# Minibinder design against an archaeal metallopeptidase family protein

Target, a metallopeptidase family protein from a Candidatus Bathyarchaeota archaeon: MIEHVNRSQEYIEMLDKSKDFQEIFSLVKKAVKKIVNETRVGLMLVLASLPEKIGAYHEIGSNSIVLNRRLLGAVIKSGKTFREINSYIFTILLHEYLHSLGHLDERQVQEISYKVTSNTLGENHPATKFVVNGLVDNQVSRFIDEHNDEMPKIIPDLEDTSQSYIH

Starting minibinder, 87 residues: SEEERREIREIARELVRRHAERPRERLDGKHRWTLVPTGSGYAGHMRLDIEIRREGDRLRVRVEAELVDRRGRSRRIPPVEFELELE

Predicted starting complex, target first:
């Protein structure tokens, strides 16, 4: 029991200290591995301008997750706290990561997402609330830029082989 | 509804256009995309099965959409078809 509580505080602190997408995505993978013992490598994150109603997507069988930078920008501009912004990113990446692992059933993804967030971050954490209640409210949509033709930005695979070969 | 079909067509058109701009990505054939929708519309996610056939400078696109709510209930939208010019 005490050990379980300490581990939840550890994940909360790690998410709060995350400063880029690579750190958040790494934490998503760590949480999924811990809770359901699944993992994969070779994924990259692409930031792109997508239709305003789409937060992210993944093509089944591909090696990329695409995150909508227009909507993320709106979330940031809407006055969310750092914890809420990191929780938004964590939750949306978790959802697509589970799809990339082969979980195509939305009920299954929802159940695993809840299990992962509640057991690593806590039932009252913003990430868990996003899983239960949805990612975005009406206030966020007011901040979406209408015209954004920026080129996609690619964030390379977070598993750097130079980091993996320490003997 | 016809509004939903228009929305799916608009979303799919934009996604296919951006996909076509990527170098070294396969364009022709069948794709299955999972999307996390946000905003005031459908709550949950959208699964798109997209078939793309390249005909010179044009793409013929057929989209089968499944809307899945947060409780896991799903419904299919009648197929949407459109053409897209690459240039």
């Amino acid at each position: 029991m005490i050990e379980h509580v300490n581990r939840s505080q550890e994940y909360i602190e790690m998410l709060d200290k995350s400063k880029d997408f690579q750190e958040i995505f790494s934490l998503v993978k760590k949480a999924v591995k811990k809770i359901v013992n699944e993992t994969r490598v070779g994924l990259m994150l692409v930031l792109a301008s997508l239709p305003e109603k789409i937060g992210a997507y993944h093509e089944i069988g591909s090696n990329s997750i695409v995150l909508n930078r227009r909507l993320l920008g709106a979330v940031i501009k809407s006055g969310k706290t750092f914890r809420e912004i990191n929780s938004y990113i964590f939750t949306i990446l978790l959802h697509e990561y589970l799809h990339s692992l082969g979980h195509l059933d939305e009920r299954q993804v929802q159940e695993i997402s809840y299990k992962v967030t509640s057991n690593t971050l806590g039932e009252n954490h913003p990430a868990t609330k996003f899983v239960v209640n949805g990612l975005v409210d009406n206030q966020v949509s007011r901040f979406i830029d209408e015209h954004n033709d920026e080129m996609p930005k690619i964030i390379p695979d977070l598993e750097d082989t130079s980091q993996s070969y320490i003997h | 509804s016809e509004e939903e079909r228009r929305e799916i067509r608009e979303i799919a058109r934009e996604l296919v256009r951006r996909h076509a701009e990527r170098p070294r990505e396969r364009l022709d054939g069948k794709h299955r995309w999972t999307l996390v929708p946000t905003g005031s519309g459908y709550a949950g996610h959208m699964r798109l099965d997209i078939e793309i056939r390249r005909e010179g400078d044009r793409l013929r696109v057929r989209v089968e959409a499944e809307l899945v709510d947060r409780r896991g209930r799903s419904r299919r939208i009648p197929p949407v078809e459109f053409e897209l010019e690459l240039e």

The site centers on the target strand from Gly55 to Glu59, which pairs with the binder's first strand through backbone hydrogen bonds. The binder's first helix lies against the target loop around Pro51 and Ile54, while its strands reach target helix residues His95, Glu96 and Glu106. All structures and binding effects here are computed, not measured.

1. With Ile11Val, Arg22Ile and Leu35Val, the design ranks far better than the start and becomes the current lead. In a binder loop, Arg22 hydrogen-bonds to target Tyr57, whereas Ile22 settles against the nonpolar target residues Val46, Val66 and Pro152, and binder His19 takes over the hydrogen bond. Val11, in the helix, keeps target Ile54 but loses Pro51. Val35, in the first strand, still meets target Ile54 and Tyr57. The new hydrophobic contact plausibly helps, though no edit is tested alone.

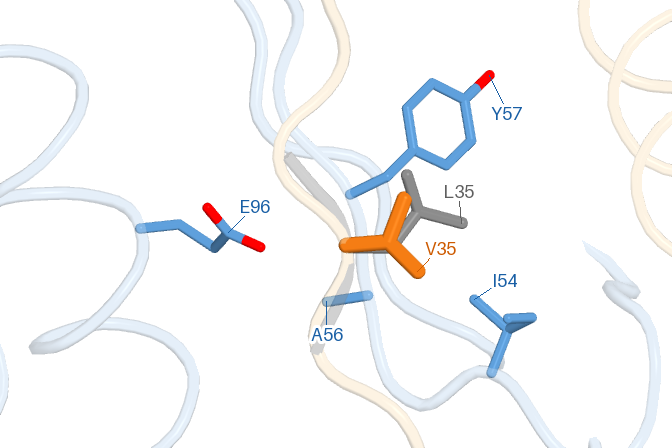
Leu35Val near target Ile54 and Tyr57, with the old side chain gray, the new one orange and target residues blue. Each close-up shows one of several predicted models, with close polar atoms joined by dashes; the text follows the consensus of the predictions, so the two can differ.

2. Arg18Val, Val35Leu and His45Asn leave the ranking about level, so the current lead stays. Shortening helix residue 18 removes hydrogen bonds to the backbone of target Ser49 and Asn148 but preserves contact with Leu50. In the second strand, Asn45 gives up target His95 and hydrogen-bonds to Glu106. Leu35 has the same partners as valine.

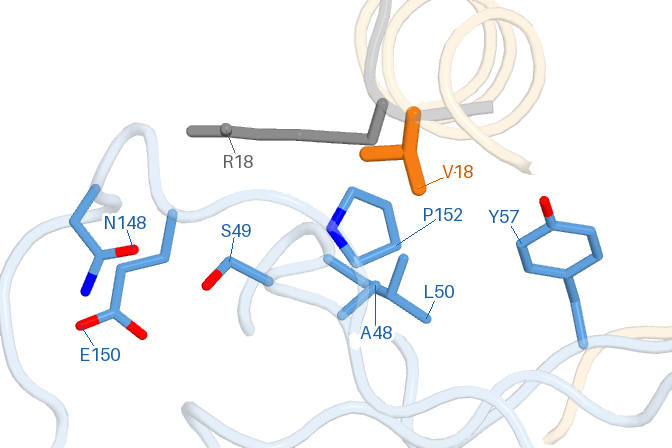
Arg18Val beside target Ser49, Leu50 and Asn148.

3. The mutant with His19Asn, Trp33Asn and Arg70Thr ranks far worse. Binder His19 and Trp33 both rest against target Tyr57, and neither asparagine keeps that contact. Their respective hydrogen bonds to target Tyr57 and Glu59 also go. Loop residue Thr70 adds a backbone hydrogen bond with target Gln110, probably little compensation for uncovering an aromatic ring.

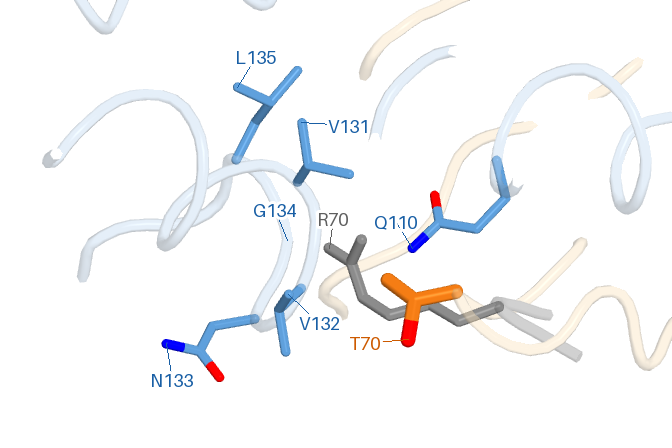
Arg70Thr near target Gln110, Val132 and Asn133.

4. His19Arg, Glu21His and Ile22Met make no real difference to the ranking and are not kept. The binder shifts, and its residues 21 and 22 let go of the target patch around Pro152. Arg19 trades target Tyr57 for a salt bridge with Glu59, which may offset the lost packing.

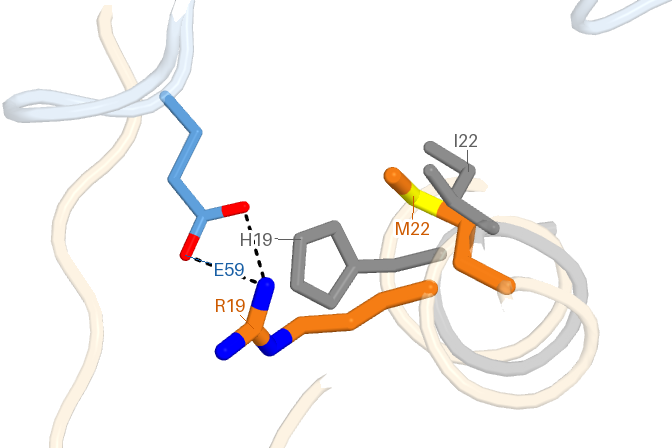
Ile22Met and His19Arg with target Glu59, the old binder overlaid on the new pose.

5. The calculation strongly disfavors Val11Tyr, Trp33Lys and His45Tyr. In the current lead, Val11 contacts target Ile54, Trp33 lies against target Tyr57 and Glu59, and His45 hydrogen-bonds to target His95. The mutant cannot be placed reliably, so its contacts are unknown. Crowding by the tyrosines and loss of the tryptophan ring are both possible causes.

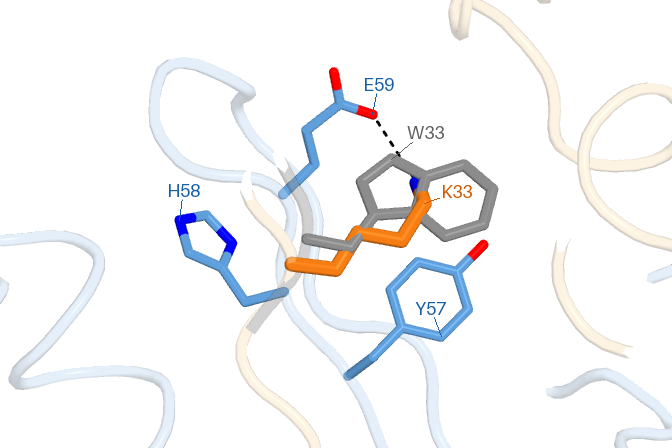
Trp33Lys with target Tyr57, His58 and Glu59.

6. Glu21Tyr, Thr38Asn and Arg70Asn together rank far worse. Tyr21 leaves target Pro152 for Val46, Tyr57, Ser64 and Val66. In the loop after the first strand, Asn38 keeps its backbone pairing with target Lys53 but loses Ile54, while residue 70 stays peripheral. Binder Glu7, Leu15 and Arg18 also lose contacts, so a disturbed helix may outweigh the tyrosine's new packing.

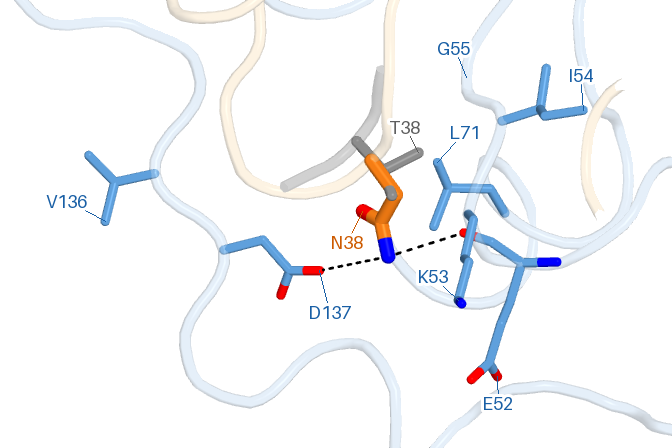
Thr38Asn among target Lys53, Ile54 and Leu71.

7. Val11Ile with Pro37Asp is favored by the calculation, and this mutant becomes the current lead. The restored Ile11 contacts target Ile54, as valine does, and Asp37 in the first strand only grazes target Lys53. Elsewhere, binder Arg18 gains a salt bridge with target Asp149, and binder Val36 exchanges target Leu135 for Ile92. A larger nonpolar side chain or a negative charge near the lysine could help, but the contacts do not settle which.

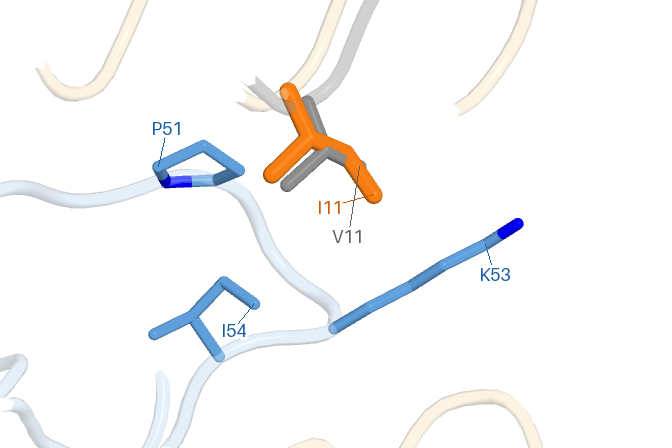
Val11Ile beside target Pro51, Lys53 and Ile54.

8. Combining Glu14Val, Tyr42Glu and His45Arg gives a mutant that ranks worse. Helix residue 14 still meets target Pro51, and loop residue 42 loses only glancing contacts. Arg45 keeps histidine's hydrogen bond to target His95 but not the one to Glu106, suggesting that the compact ring bridges this pair more easily.

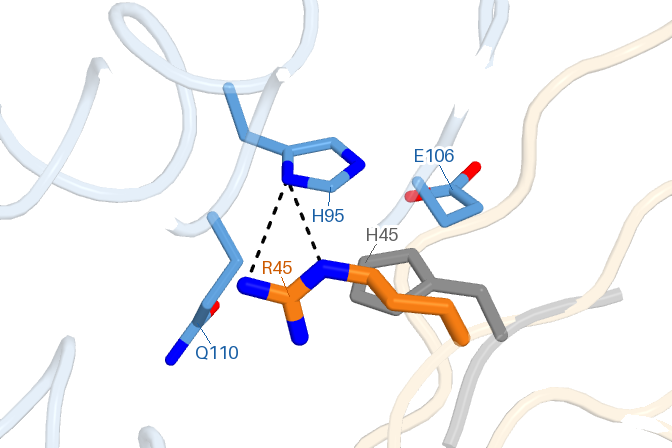
His45Arg with target His95, Glu106 and Gln110.

9. Val35Leu and His45Arg are disfavored as a pair. Leu35 retains target Ile54 and Tyr57. Arg45 still lies against target His95 and Glu106 but hydrogen-bonds to Gln110 instead. The long side chain may overshoot histidine's partners, although the leucine could also contribute.

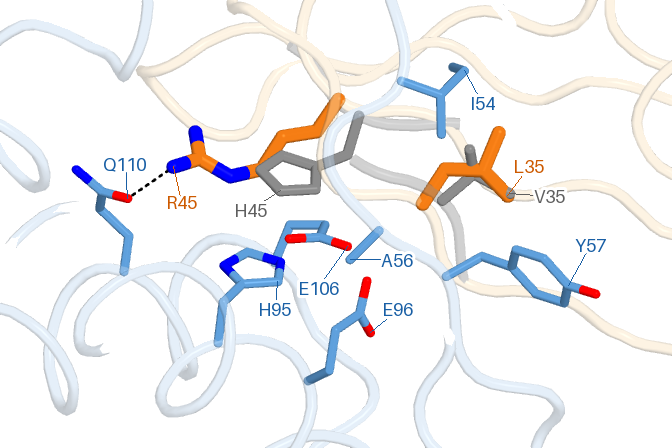
His45Arg and Val35Leu with target His95, Glu106, Gln110, Ile54 and Tyr57.

10. After Asp37Ala and Arg70Pro, the ranking is essentially unchanged and the current lead stands. Before and after, residue 37 only brushes the target near Lys53, and residue 70 near Gln110. Neither charge appears essential, though a new salt bridge from binder Arg26 to target Glu59 could mask a cost.

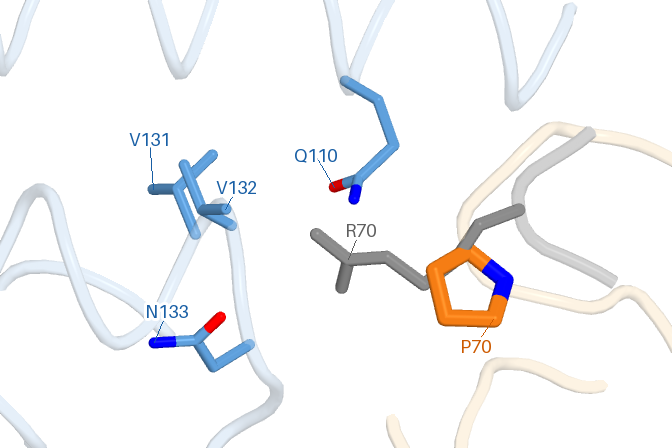
Arg70Pro near target Gln110, Val132 and Asn133.

11. Leu15Arg, Arg32Ser and Arg71Gly rank far worse. Helix residue Leu15 sits among target Leu50, Pro51 and Tyr57, whereas Arg15 pairs with target Glu59 in a different binding arrangement. Ser32 loses the backbone pairing with target Ile60, and loop residue 71 loses a faint contact with target Arg107. Putting a charge into a nonpolar cluster is a plausible cause.

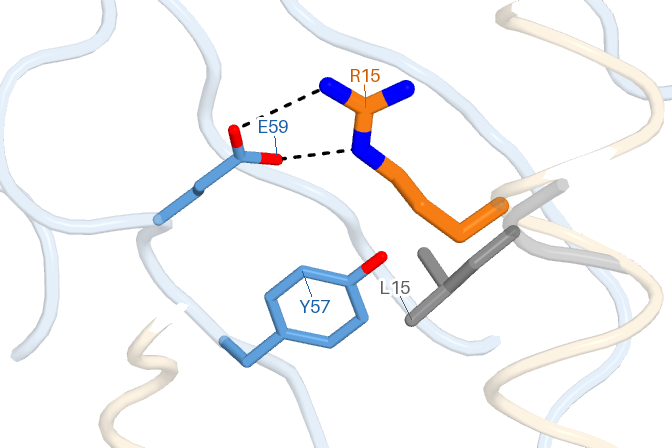
Leu15Arg with target Tyr57 and Glu59, the old binder overlaid on the new pose.

12. The Glu21Arg, Pro23Phe and Tyr42Pro mutant roughly ties with the current lead and is set aside. Arg21 loses target Met151 and Pro152, while loop residue 23 moves from target Ile154 to Ser64 and Val66. Pro42 makes no lasting contact. The phenyl ring's packing may balance the losses.

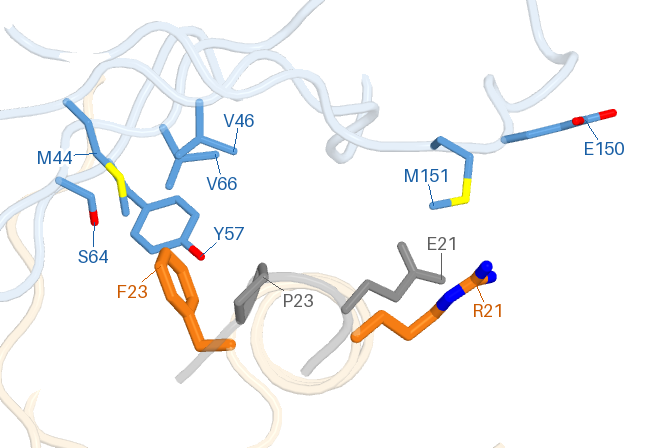
Pro23Phe and Glu21Arg near target Ser64, Val66 and Met151.

13. Arg32Glu with Val35Leu ranks worse. Both strand positions keep their target partners, Ile60 for residue 32 and Ile54 and Tyr57 for residue 35, so local contacts do not explain the result. Farther away, binder Arg18 loses its salt bridge with target Asp149.

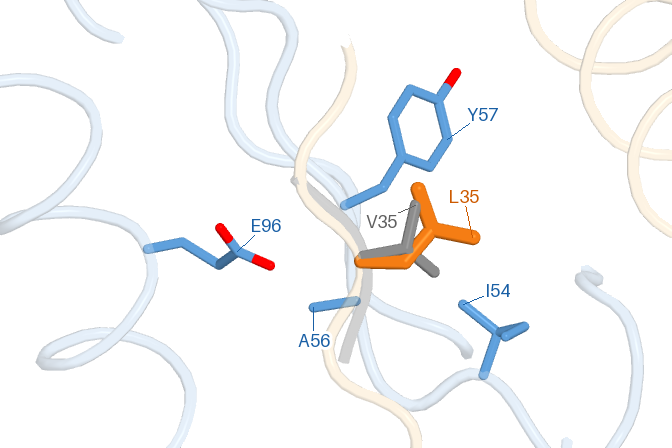
Val35Leu beside target Ile54, Ala56 and Tyr57.

14. The calculation is about neutral on Trp33Leu and Val36Leu, and neither is carried forward. Leu33 loses the hydrogen bond to target Glu59 but still covers that residue and Tyr57, suggesting that nonpolar bulk matters more here. Leu36 preserves the backbone pairing with target Gly55 and Ala56, and its side chain exchanges target Glu96 for Leu135.

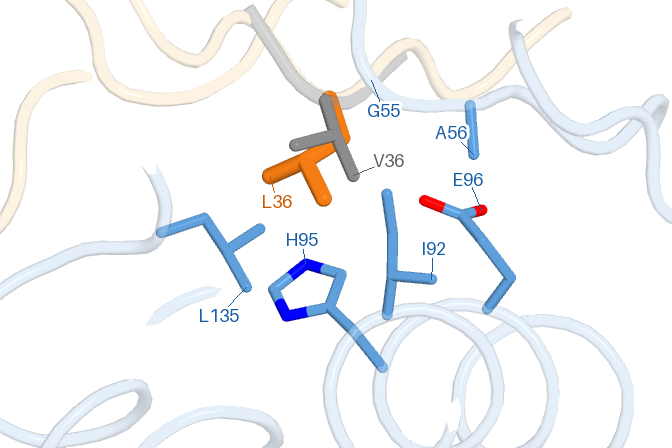
Val36Leu among target Ile92, His95, Glu96 and Leu135.

15. Glu14His, Val35Ser and Thr38Ser are strongly disfavored. His14 stays on target Pro51, but Ser35 no longer reaches target Tyr57. Ser38 loses target Leu71 despite adding hydrogen bonds to the target backbone. Both serines strip nonpolar surface from the interface, which may cost more than those bonds return.

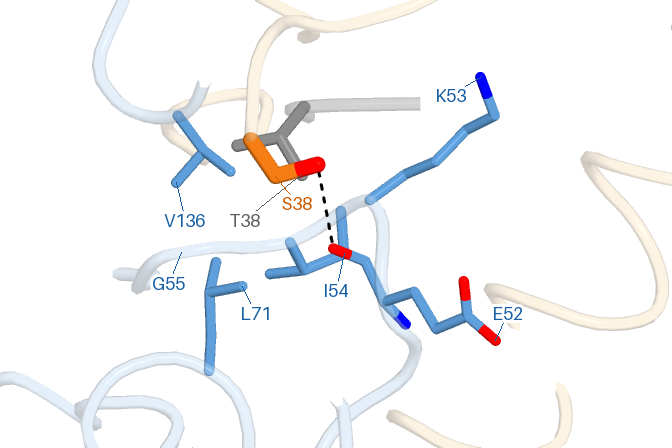
Thr38Ser with target Lys53, Leu71 and Val136.

16. Arg18Val and Val36Leu rank on a par with the current lead, which is retained. Val18 keeps target Leu50 but gives up the hydrogen bond to Ser49 and the salt bridge with Asp149. Leu36 again swaps target Glu96 for Leu135. The arginine's polar contacts seem dispensable in this combination.

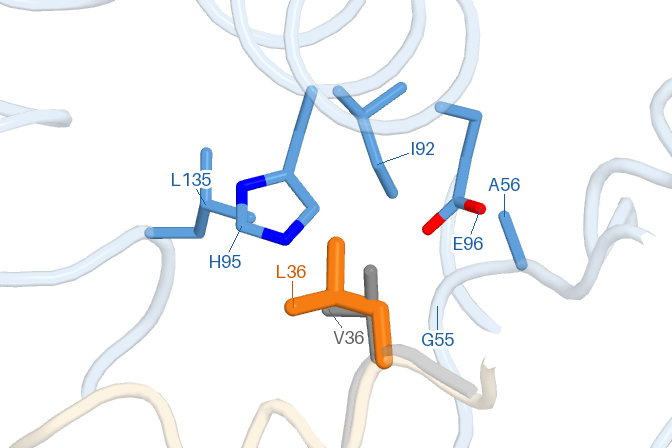
Val36Leu with target Gly55, Ala56, Ile92 and Leu135.

The best design overall is mutant 7. It carries Arg22Ile, Leu35Val and Pro37Asp, ranks far better than the start and has a confidently predicted interface.

Final sequence: SEEERREIREIARELVRRHAEIPRERLDGKHRWTVVDTGSGYAGHMRLDIEIRREGDRLRVRVEAELVDRRGRSRRIPPVEFELELE

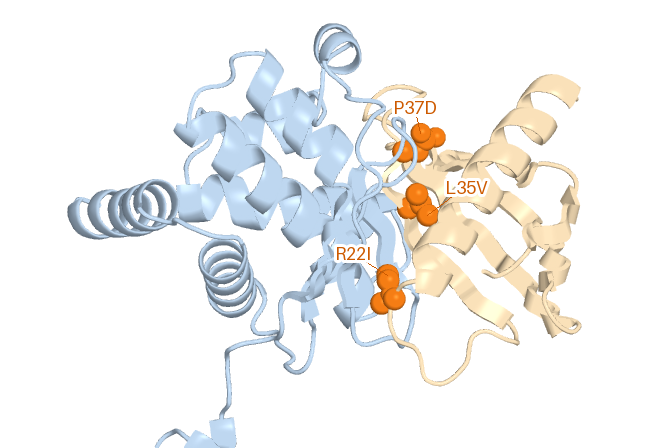
The final complex, with the target pale blue, the binder pale orange and the side chains changed from the start as orange spheres.

## What this target wants from a binder

The predictions favor backbone pairing of binder residues 32, 34, 36 and 38 along the target from Ile60 to Lys53, supported by nonpolar packing. Binder Ile11, Leu15 and Val35 cover the target surface around Ile54 and Tyr57, and binder Ile22 extends that cover to target Val46, Val66 and Pro152. Position 33 appears to need a large hydrophobic residue, tryptophan or leucine, while position 36 accepts valine or leucine. Among polar residues, the predictions favor Thr38 against target Leu71 and His45 between target His95 and Glu106. Binder positions 18, 37 and 70 tolerate some change.

Because edits always come in groups, these preferences are inferences. The calculation argues against arginine at 15 or 45, asparagine or lysine at 33, serine at 35, and serine or asparagine at 38. No design with leucine at 35 outranks its valine counterpart. Extra hydrogen bonds do not appear to rescue predicted binding when the central nonpolar packing is lost.